Interviewer: How can a binder grip a surface where greasy leucine and isoleucine side chains lie among charged and polar groups? That is the problem posed by this site on a NUDIX domain-containing protein from an Armatimonadota bacterium.

The target sequence is: MFNQPIPAVGAIIIKDRHILLIKRGAEPSYGKWSVPGGHIELGETIENALKREVLEETGLVVEISHLAGVYDLIARDGENIEHHYVIIEFLAEAVSGKLRAGTDALECRWVPLAEIANWDVTTTVIACLRENNLI

The starting nanobody is: QVQLQESGGGLVQPGGSLRLSCAASGTISKFNLAGWYRQAPGKERELVASIGGDRGTKYAESVEGRFTISRDNVKNTLYLQMNSLKPEDTAMYYCRDRIDSSWGQGTQVTVSS

Backbone model:
Amino acid sequence: MFNQPIPAVGAIIIKDRHILLIKRGAEPSYGKWSVPGGHIELGETIENALKREVLEETGLVVEISHLAGVYDLIARDGENIEHHYVIIEFLAEAVSGKLRAGTDALECRWVPLAEIANWDVTTTVIACLRENNLI
Amino acid sequence: QVQLQESGGGLVQPGGSLRLSCAASGTISKFNLAGWYRQAPGKERELVASIGGDRGTKYAESVEGRFTISRDNVKNTLYLQMNSLKPEDTAMYYCRDRIDSSWGQGTQVTVSS
């Protein structure tokens, strides 16, 4: 049982008007599309956590451009809180590597920004994209 | 589809100033994620300055305090104000719309030694 919020990072990676999405292989939001990311580990800087998670999940090396926003993800089961994350999202650019789905992601896909509404994308990612005028 | 055209380069003495402009045409760019890059002969192209819409600006250490990136959403133009120019700033300068992944053709900046 968690009794405290968990810090996490996510990367908004854009190339040729496409955003890189991963299909989540774990709760919360199993089977939904999100951005590469994950937990910040003890002793790890935010930026190193982002670079590590992107590399592990997608095979890509990224350069971090700008902070995109900070979001709450609170998943409830009735009155119980099952998950509580504070997610720090960054705008980032792929600089090297070959795209591949890591062991923790079901799929990786470049999705046209114009078509994002056709994909079952997590609400925090959608909010972030709107706040940055990307959709 | 975004087409970018840089201007404002030229020959300048050390300590001088130049203002580069990047005009967008075709599909209108708002420069919500954009940057200026430079490439000196024999070197890799490097990011000089970046703008992330309302999220702020970032600069390479070598130019911080001397260069200022900005944008004009009405004119669809990205700017680079370059002050206190040094010979090591000599390079071809390129603007980039980082959402569209589009590059301009470049404008030469030469700082005479």

Designer: It has to cover the hydrocarbon while leaving buried polar groups with partners. All structures and binding effects here are computed estimates that only experiments could confirm. Numbering is sequential along each chain, without an antibody scheme. Replacements are always in the binder, mostly in its CDR loops, and each variant is compared with the parent, the best design so far.

Interviewer: What does Gly53→Ser do in CDR2?

Designer: It is predicted to diminish binding sharply. Gly53 has no steady target contact, yet the variant has no reliable docked position. Glycine may permit a backbone shape this parent needs, but the contacts offer no explanation.

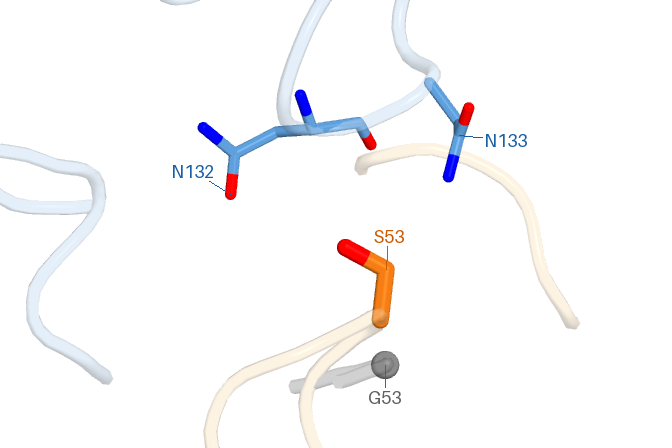
Gly53→Ser overlaid on the parent's pose near target Asn132 and Asn133, with the old residue gray, the new orange and the target's blue. The close-ups each come from a single predicted structure, whose polar contacts are dashed; some don't hold up in repeat predictions, and the text doesn't count them.

Interviewer: What about Leu33→Ile, Arg98→Leu and Ile99→Gln?

Designer: The predicted effect is strongly negative, and the docking becomes uncertain. In the parent, Leu33 rests on target Leu91, Arg98 bonds to target Ser65 and Glu93, and Ile99 lies against target Ile14, Arg17 and Leu134. Polar glutamine may suit that greasy patch poorly, though no replacement can be singled out.

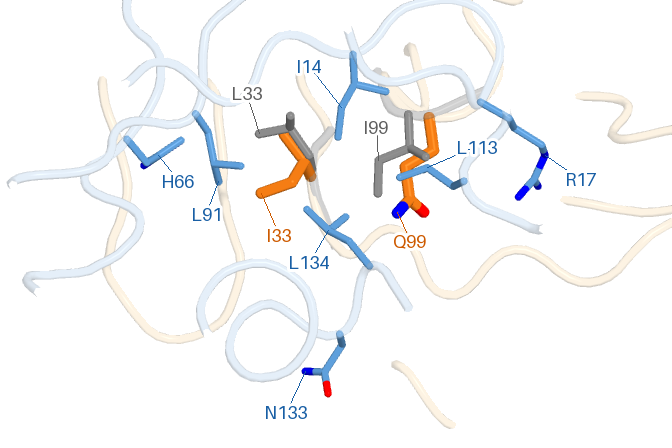
Ile99→Gln and Leu33→Ile overlaid on the parent's pose, with target Ile14, Arg17, Leu91 and Leu134.

Interviewer: And Lys58→Tyr, Asp100→Trp and Ser101→Asp?

Designer: They are predicted to diminish binding greatly, leaving no credible complex. The original residues bond to the target's Ser65 backbone, Arg17 side chain and Asp16 backbone, respectively. Added bulk could disturb these links, as could a new negative charge near target Asp16.

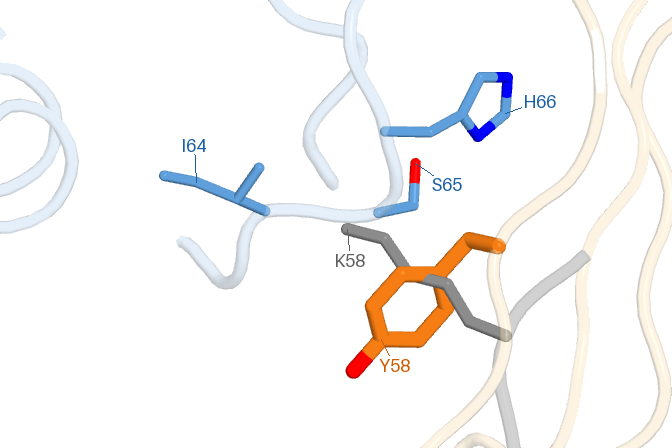
Lys58→Tyr beside target Ile64, Ser65 and His66.

Interviewer: How do Asn32→Asp, Arg96→Asn and Asp100→Ile fare?

Designer: The predicted effect is large and negative. Asn32 only grazes the target, but Arg96 and Asp100 form salt bridges with target Glu93 and Arg17. Removing both charges together may explain why no pose is convincing.

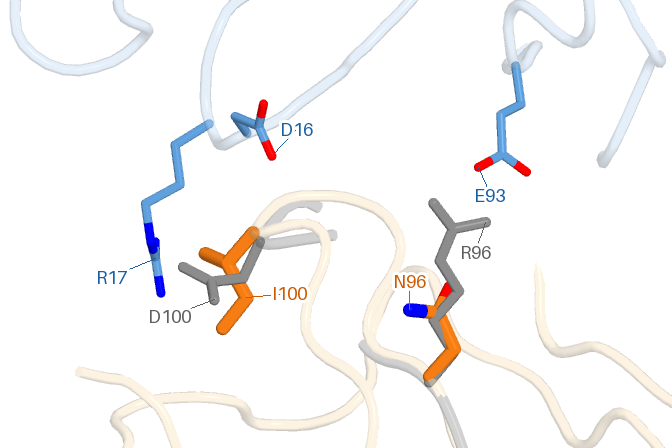
Asp100→Ile and Arg96→Asn overlaid on the parent's pose, with target Asp16, Arg17 and Glu93.

Interviewer: What comes of Ser50→Tyr, Gly52→Ser and Arg55→Pro?

Designer: This CDR2 variant is predicted to diminish binding severely, and its placement is unresolved. Ser50 and the Gly52 backbone originally hydrogen-bond to target His66, while Arg55 bonds to target Ala68 and Asn132. A large ring and a rigid proline could distort that arrangement.

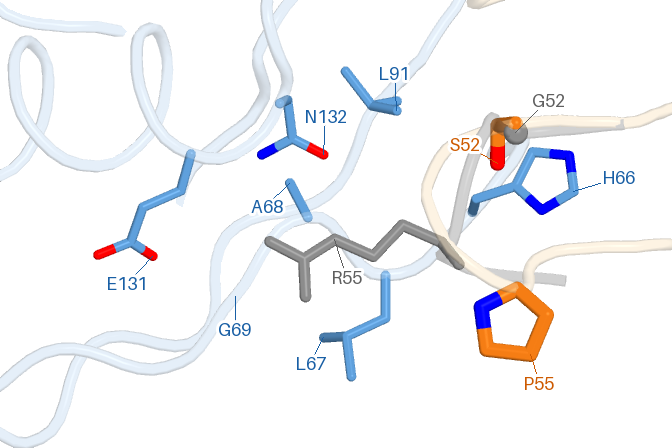
Arg55→Pro and Gly52→Ser overlaid on the parent's pose, with target His66, Ala68 and Asn132.

Interviewer: And Ser29→Asn, Gly52→Ile and Gly53→Ser?

Designer: Together they are predicted to boost binding, so this variant becomes the parent. Ile52 exchanges glycine's backbone hydrogen bond for packing against target His66, Leu91 and Asn132. Ser53 brushes the target, and position 29 stays out of contact. The added hydrophobic cover is a plausible cause, though it isn't isolated. The serine that was unfavorable alone is accommodated here, so context matters.

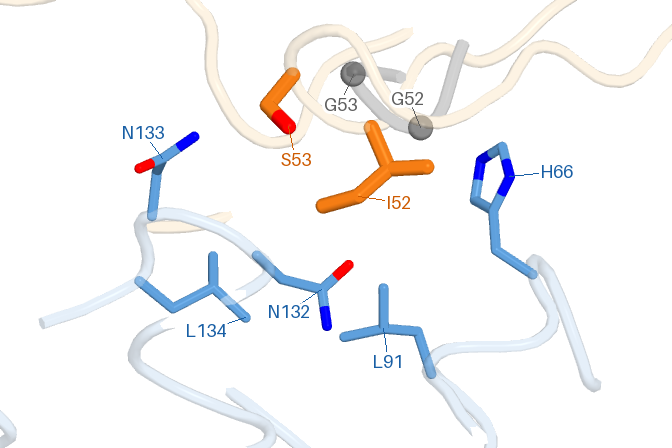
Gly52→Ile and Gly53→Ser with target His66, Leu91, Asn132 and Asn133.

Interviewer: What does Leu33→Trp do in CDR1?

Designer: Its predicted effect is positive, and it carries forward. Leucine packs only against target Leu91, whereas tryptophan spreads over Ser65, Leu91, Ala92 and Glu93 on the target's strands and hydrogen-bonds to Ser65. A broad ring bearing an NH seems well matched to this mixed surface, even though binder Tyr37 loses its bond to target Glu93.

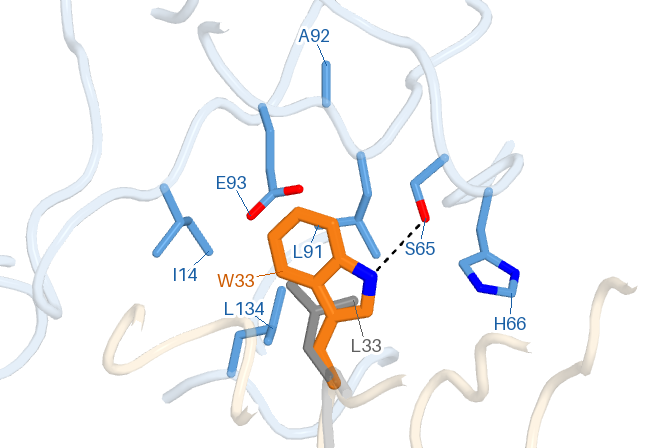
Leu33→Trp with target Ser65, Leu91, Ala92 and Glu93.

Interviewer: How about Ser50→Gly, Ile52→Thr and Asp100→Gln?

Designer: They are predicted to diminish binding markedly, with no dependable pose. Glycine lacks the hydroxyl that Ser50 offers target His66, and threonine has less hydrocarbon to lay on target Leu91. Both may weaken CDR2's hold, although the change at Asp100, against target Arg17, could also contribute.

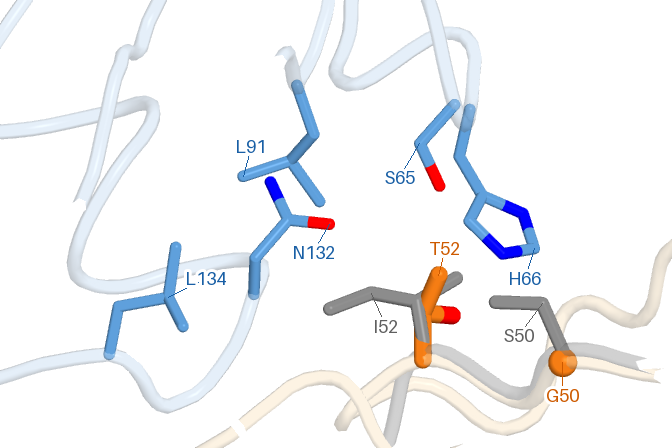
Ile52→Thr and Ser50→Gly overlaid on the parent's pose, with target Ser65, His66 and Leu91.

Interviewer: And Ser53→Arg, Lys58→Asn and Arg98→Ile?

Designer: Here the predicted effect is negative, so the parent stays. Arg53 bonds through its backbone to target Asn133 but loses serine's packing there. Asn58 still bonds to the target's Ser65 backbone but no longer lies against His66. Ile98 packs against target Glu93, giving up the salt bridge and a bond to target Ser65. These losses apparently outweigh the bonds gained by binder Tyr37 and Ser50.

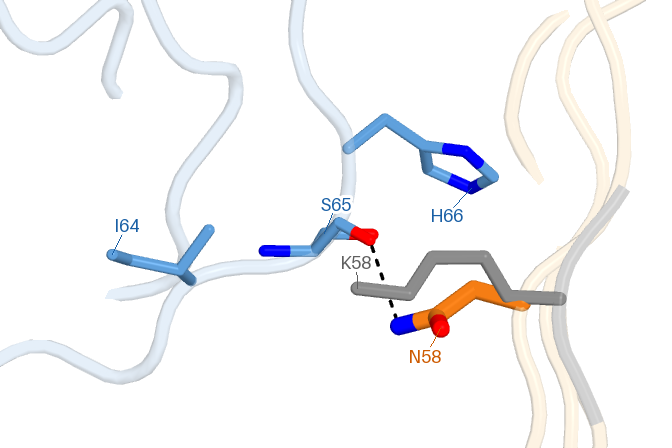
Lys58→Asn beside target Ile64, Ser65 and His66.

Interviewer: What happens with Asn32→Val, Arg98→Phe and Asp100→Ser?

Designer: This combination is predicted to boost binding and becomes the parent. Val32 packs against target Asn133 instead of bonding to its backbone, Phe98 trades arginine's polar bonds for packing on target Glu93, and Ser100 stays against target Arg17. Exposed polar bonds compete with water and may be cheap to lose, but the contacts don't clearly explain the gain.

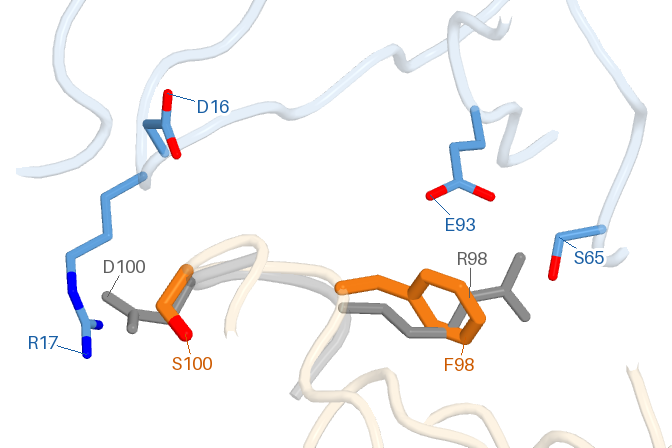
Arg98→Phe and Asp100→Ser with target Arg17, Ser65 and Glu93.

Interviewer: What about Ile51→Thr, Arg96→His, Phe98→Tyr and Ser100→Tyr?

Designer: The predicted effect is neutral, and none is kept. Position 51 still skims target His66, and the tyrosines preserve the packing on target Glu93 and Arg17. His96 loses the salt bridge to target Glu93, so that bridge appears dispensable here, unless the other replacements compensate.

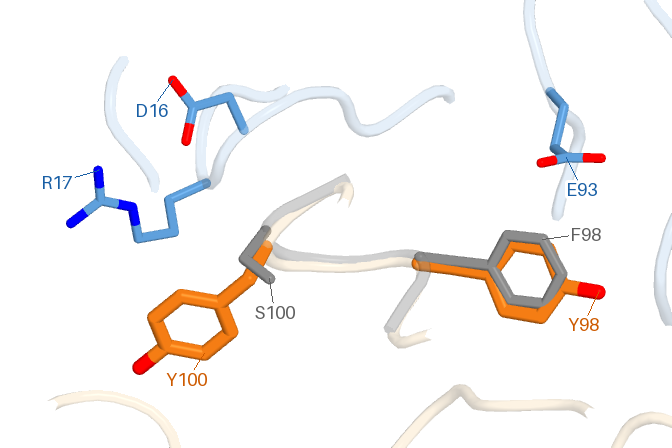
Phe98→Tyr and Ser100→Tyr with target Asp16, Arg17 and Glu93.

Interviewer: And Ile99→Val alone?

Designer: It is predicted to leave binding about the same, so the parent stands. The shorter valine no longer reaches target Leu134, but keeps the packing and backbone-to-backbone hydrogen bond with target Arg17. That suggests the Leu134 contact adds little.

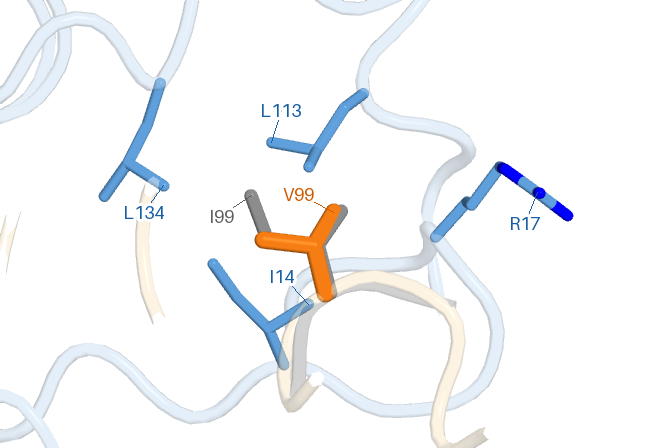
Ile99→Val with target Ile14, Arg17, Leu113 and Leu134.

Interviewer: What does Gly56→Tyr do?

Designer: It is predicted to diminish binding. Where glycine hardly meets target His66, tyrosine packs against both His66 and Leu67. However, binder Arg55 loses contacts with target Glu131 and Asn132, and binder Lys58 comes off His66. The ring seems to win its place by displacing its neighbors.

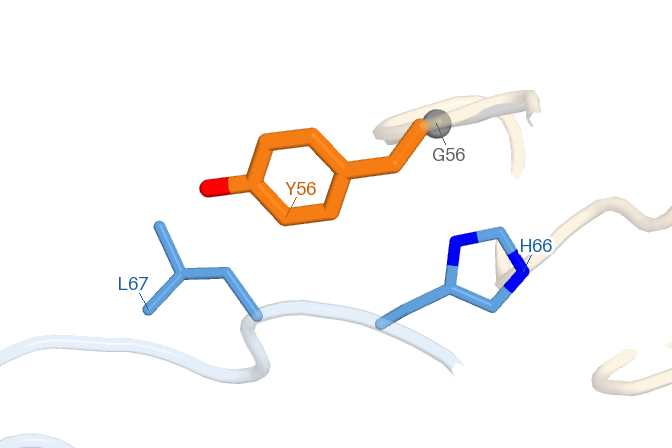
Gly56→Tyr beside target His66 and Leu67.

Interviewer: How do Ile51→Thr, Asp54→Asn and Ser101→Arg compare?

Designer: Their predicted effect is strongly negative. Thr51 and Asn54 make only glancing contact. At position 101 in CDR3, serine's bond to the target's Asp16 backbone gives way to one with Ala94, and arginine's positive charge lands beside target Lys15. Repulsion is a likely contributor, though it isn't tested separately.

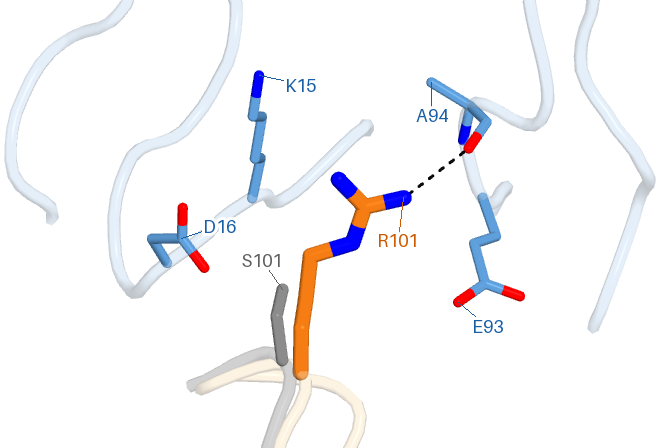
Ser101→Arg with target Lys15, Asp16, Glu93 and Ala94.

Interviewer: And Phe31→Leu, Arg55→Gly, Gly56→Ala and Ile99→Val?

Designer: The set is predicted to boost binding, making it the parent. Leu31 has no steady contact, Gly55 gives up arginine's hold on target Glu131 and Asn132, Ala56 just brushes target His66, and Val99 stays on target Arg17. Elsewhere, binder Ile28, Tyr37 and Lys58 gain contacts with target Arg17, Glu93 and Ile64, respectively. The binder may seat itself better overall, and since valine alone was neutral, the gain probably involves the other replacements.

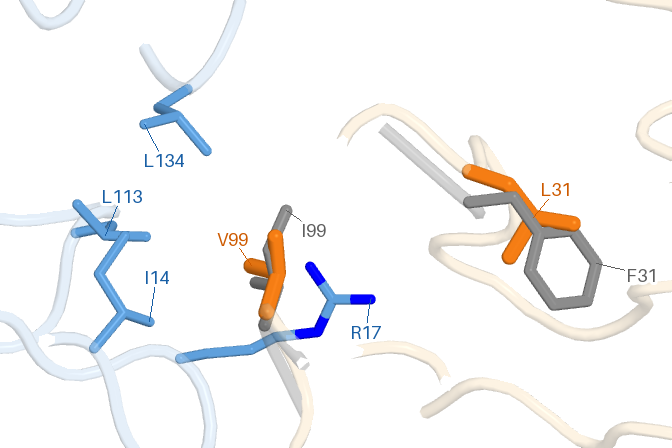
Ile99→Val and Phe31→Leu, with target Ile14, Arg17, Leu113 and Leu134.

Interviewer: What about Thr57→Val, Arg96→Asp and Ser101→Gly?

Designer: They are predicted to diminish binding substantially, so the parent remains. Position 57 still grazes target His66, but Gly101 loses the bond to the target's Asp16 backbone, and Asp96 loses the salt bridge to target Glu93. Since histidine was tolerated at 96, the reversed charge or the missing serine may matter more than the bridge itself.

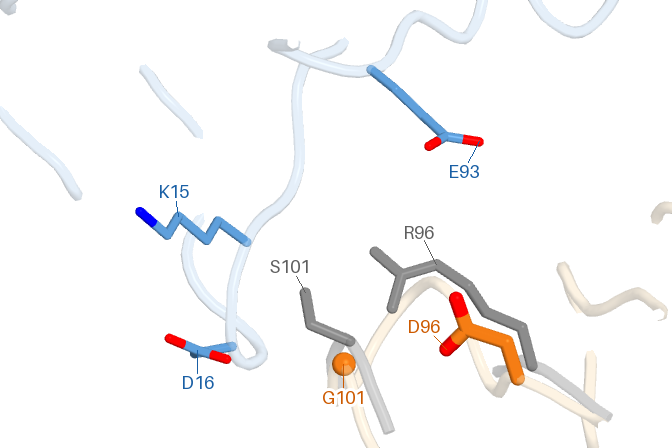
Ser101→Gly and Arg96→Asp with target Lys15, Asp16 and Glu93.

Interviewer: Which design comes out best overall?

Designer: The current parent, with a confidently modelled interface and far better predicted binding than the start.

Its sequence is: QVQLQESGGGLVQPGGSLRLSCAASGTINKLVWAGWYRQAPGKERELVASIISDGATKYAESVEGRFTISRDNVKNTLYLQMNSLKPEDTAMYYCRDFVSSSWGQGTQVTVSS

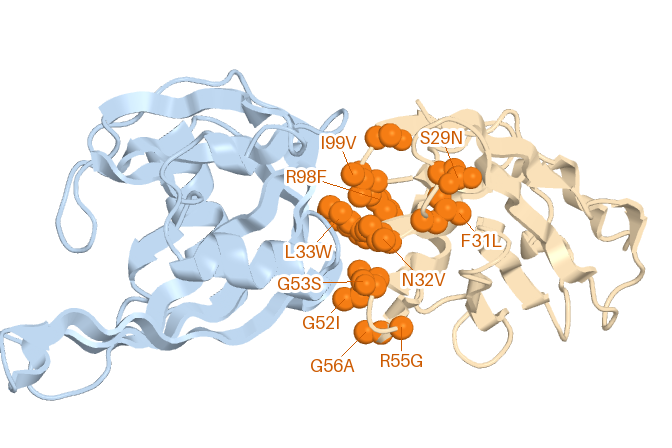
The final complex, with the target pale blue, the binder pale orange and side chains that differ from the start as orange spheres.

Interviewer: So what does this target want from a binder?

Designer: The predictions favor hydrophobic cover over the target's strands, edged with hydrogen bonds. Binder Trp33 has the clearest support, spanning target Leu91 and bonding to Ser65, with aliphatic Ile52 alongside on target His66 and Leu91. Around them, the best design uses small hydroxyl side chains at binder positions 50, 53 and 101 to bond with target His66, Asn133 and Asp16, while binder Lys58 reaches the target's Ile64 and Ser65 backbone.

Target Glu93 is met by binder Tyr37, Arg96 and an aromatic ring at 98. Target Arg17 takes a salt bridge from binder Asp97, with packing and backbone bonds from Ile28 and a branched aliphatic residue at 99.

The predictions disfavor a bulky ring at binder position 56. More tentatively, because these changes come in groups, they argue against polar residues at 52 or 99, a negative charge at 96, and a charged residue in place of Ser101.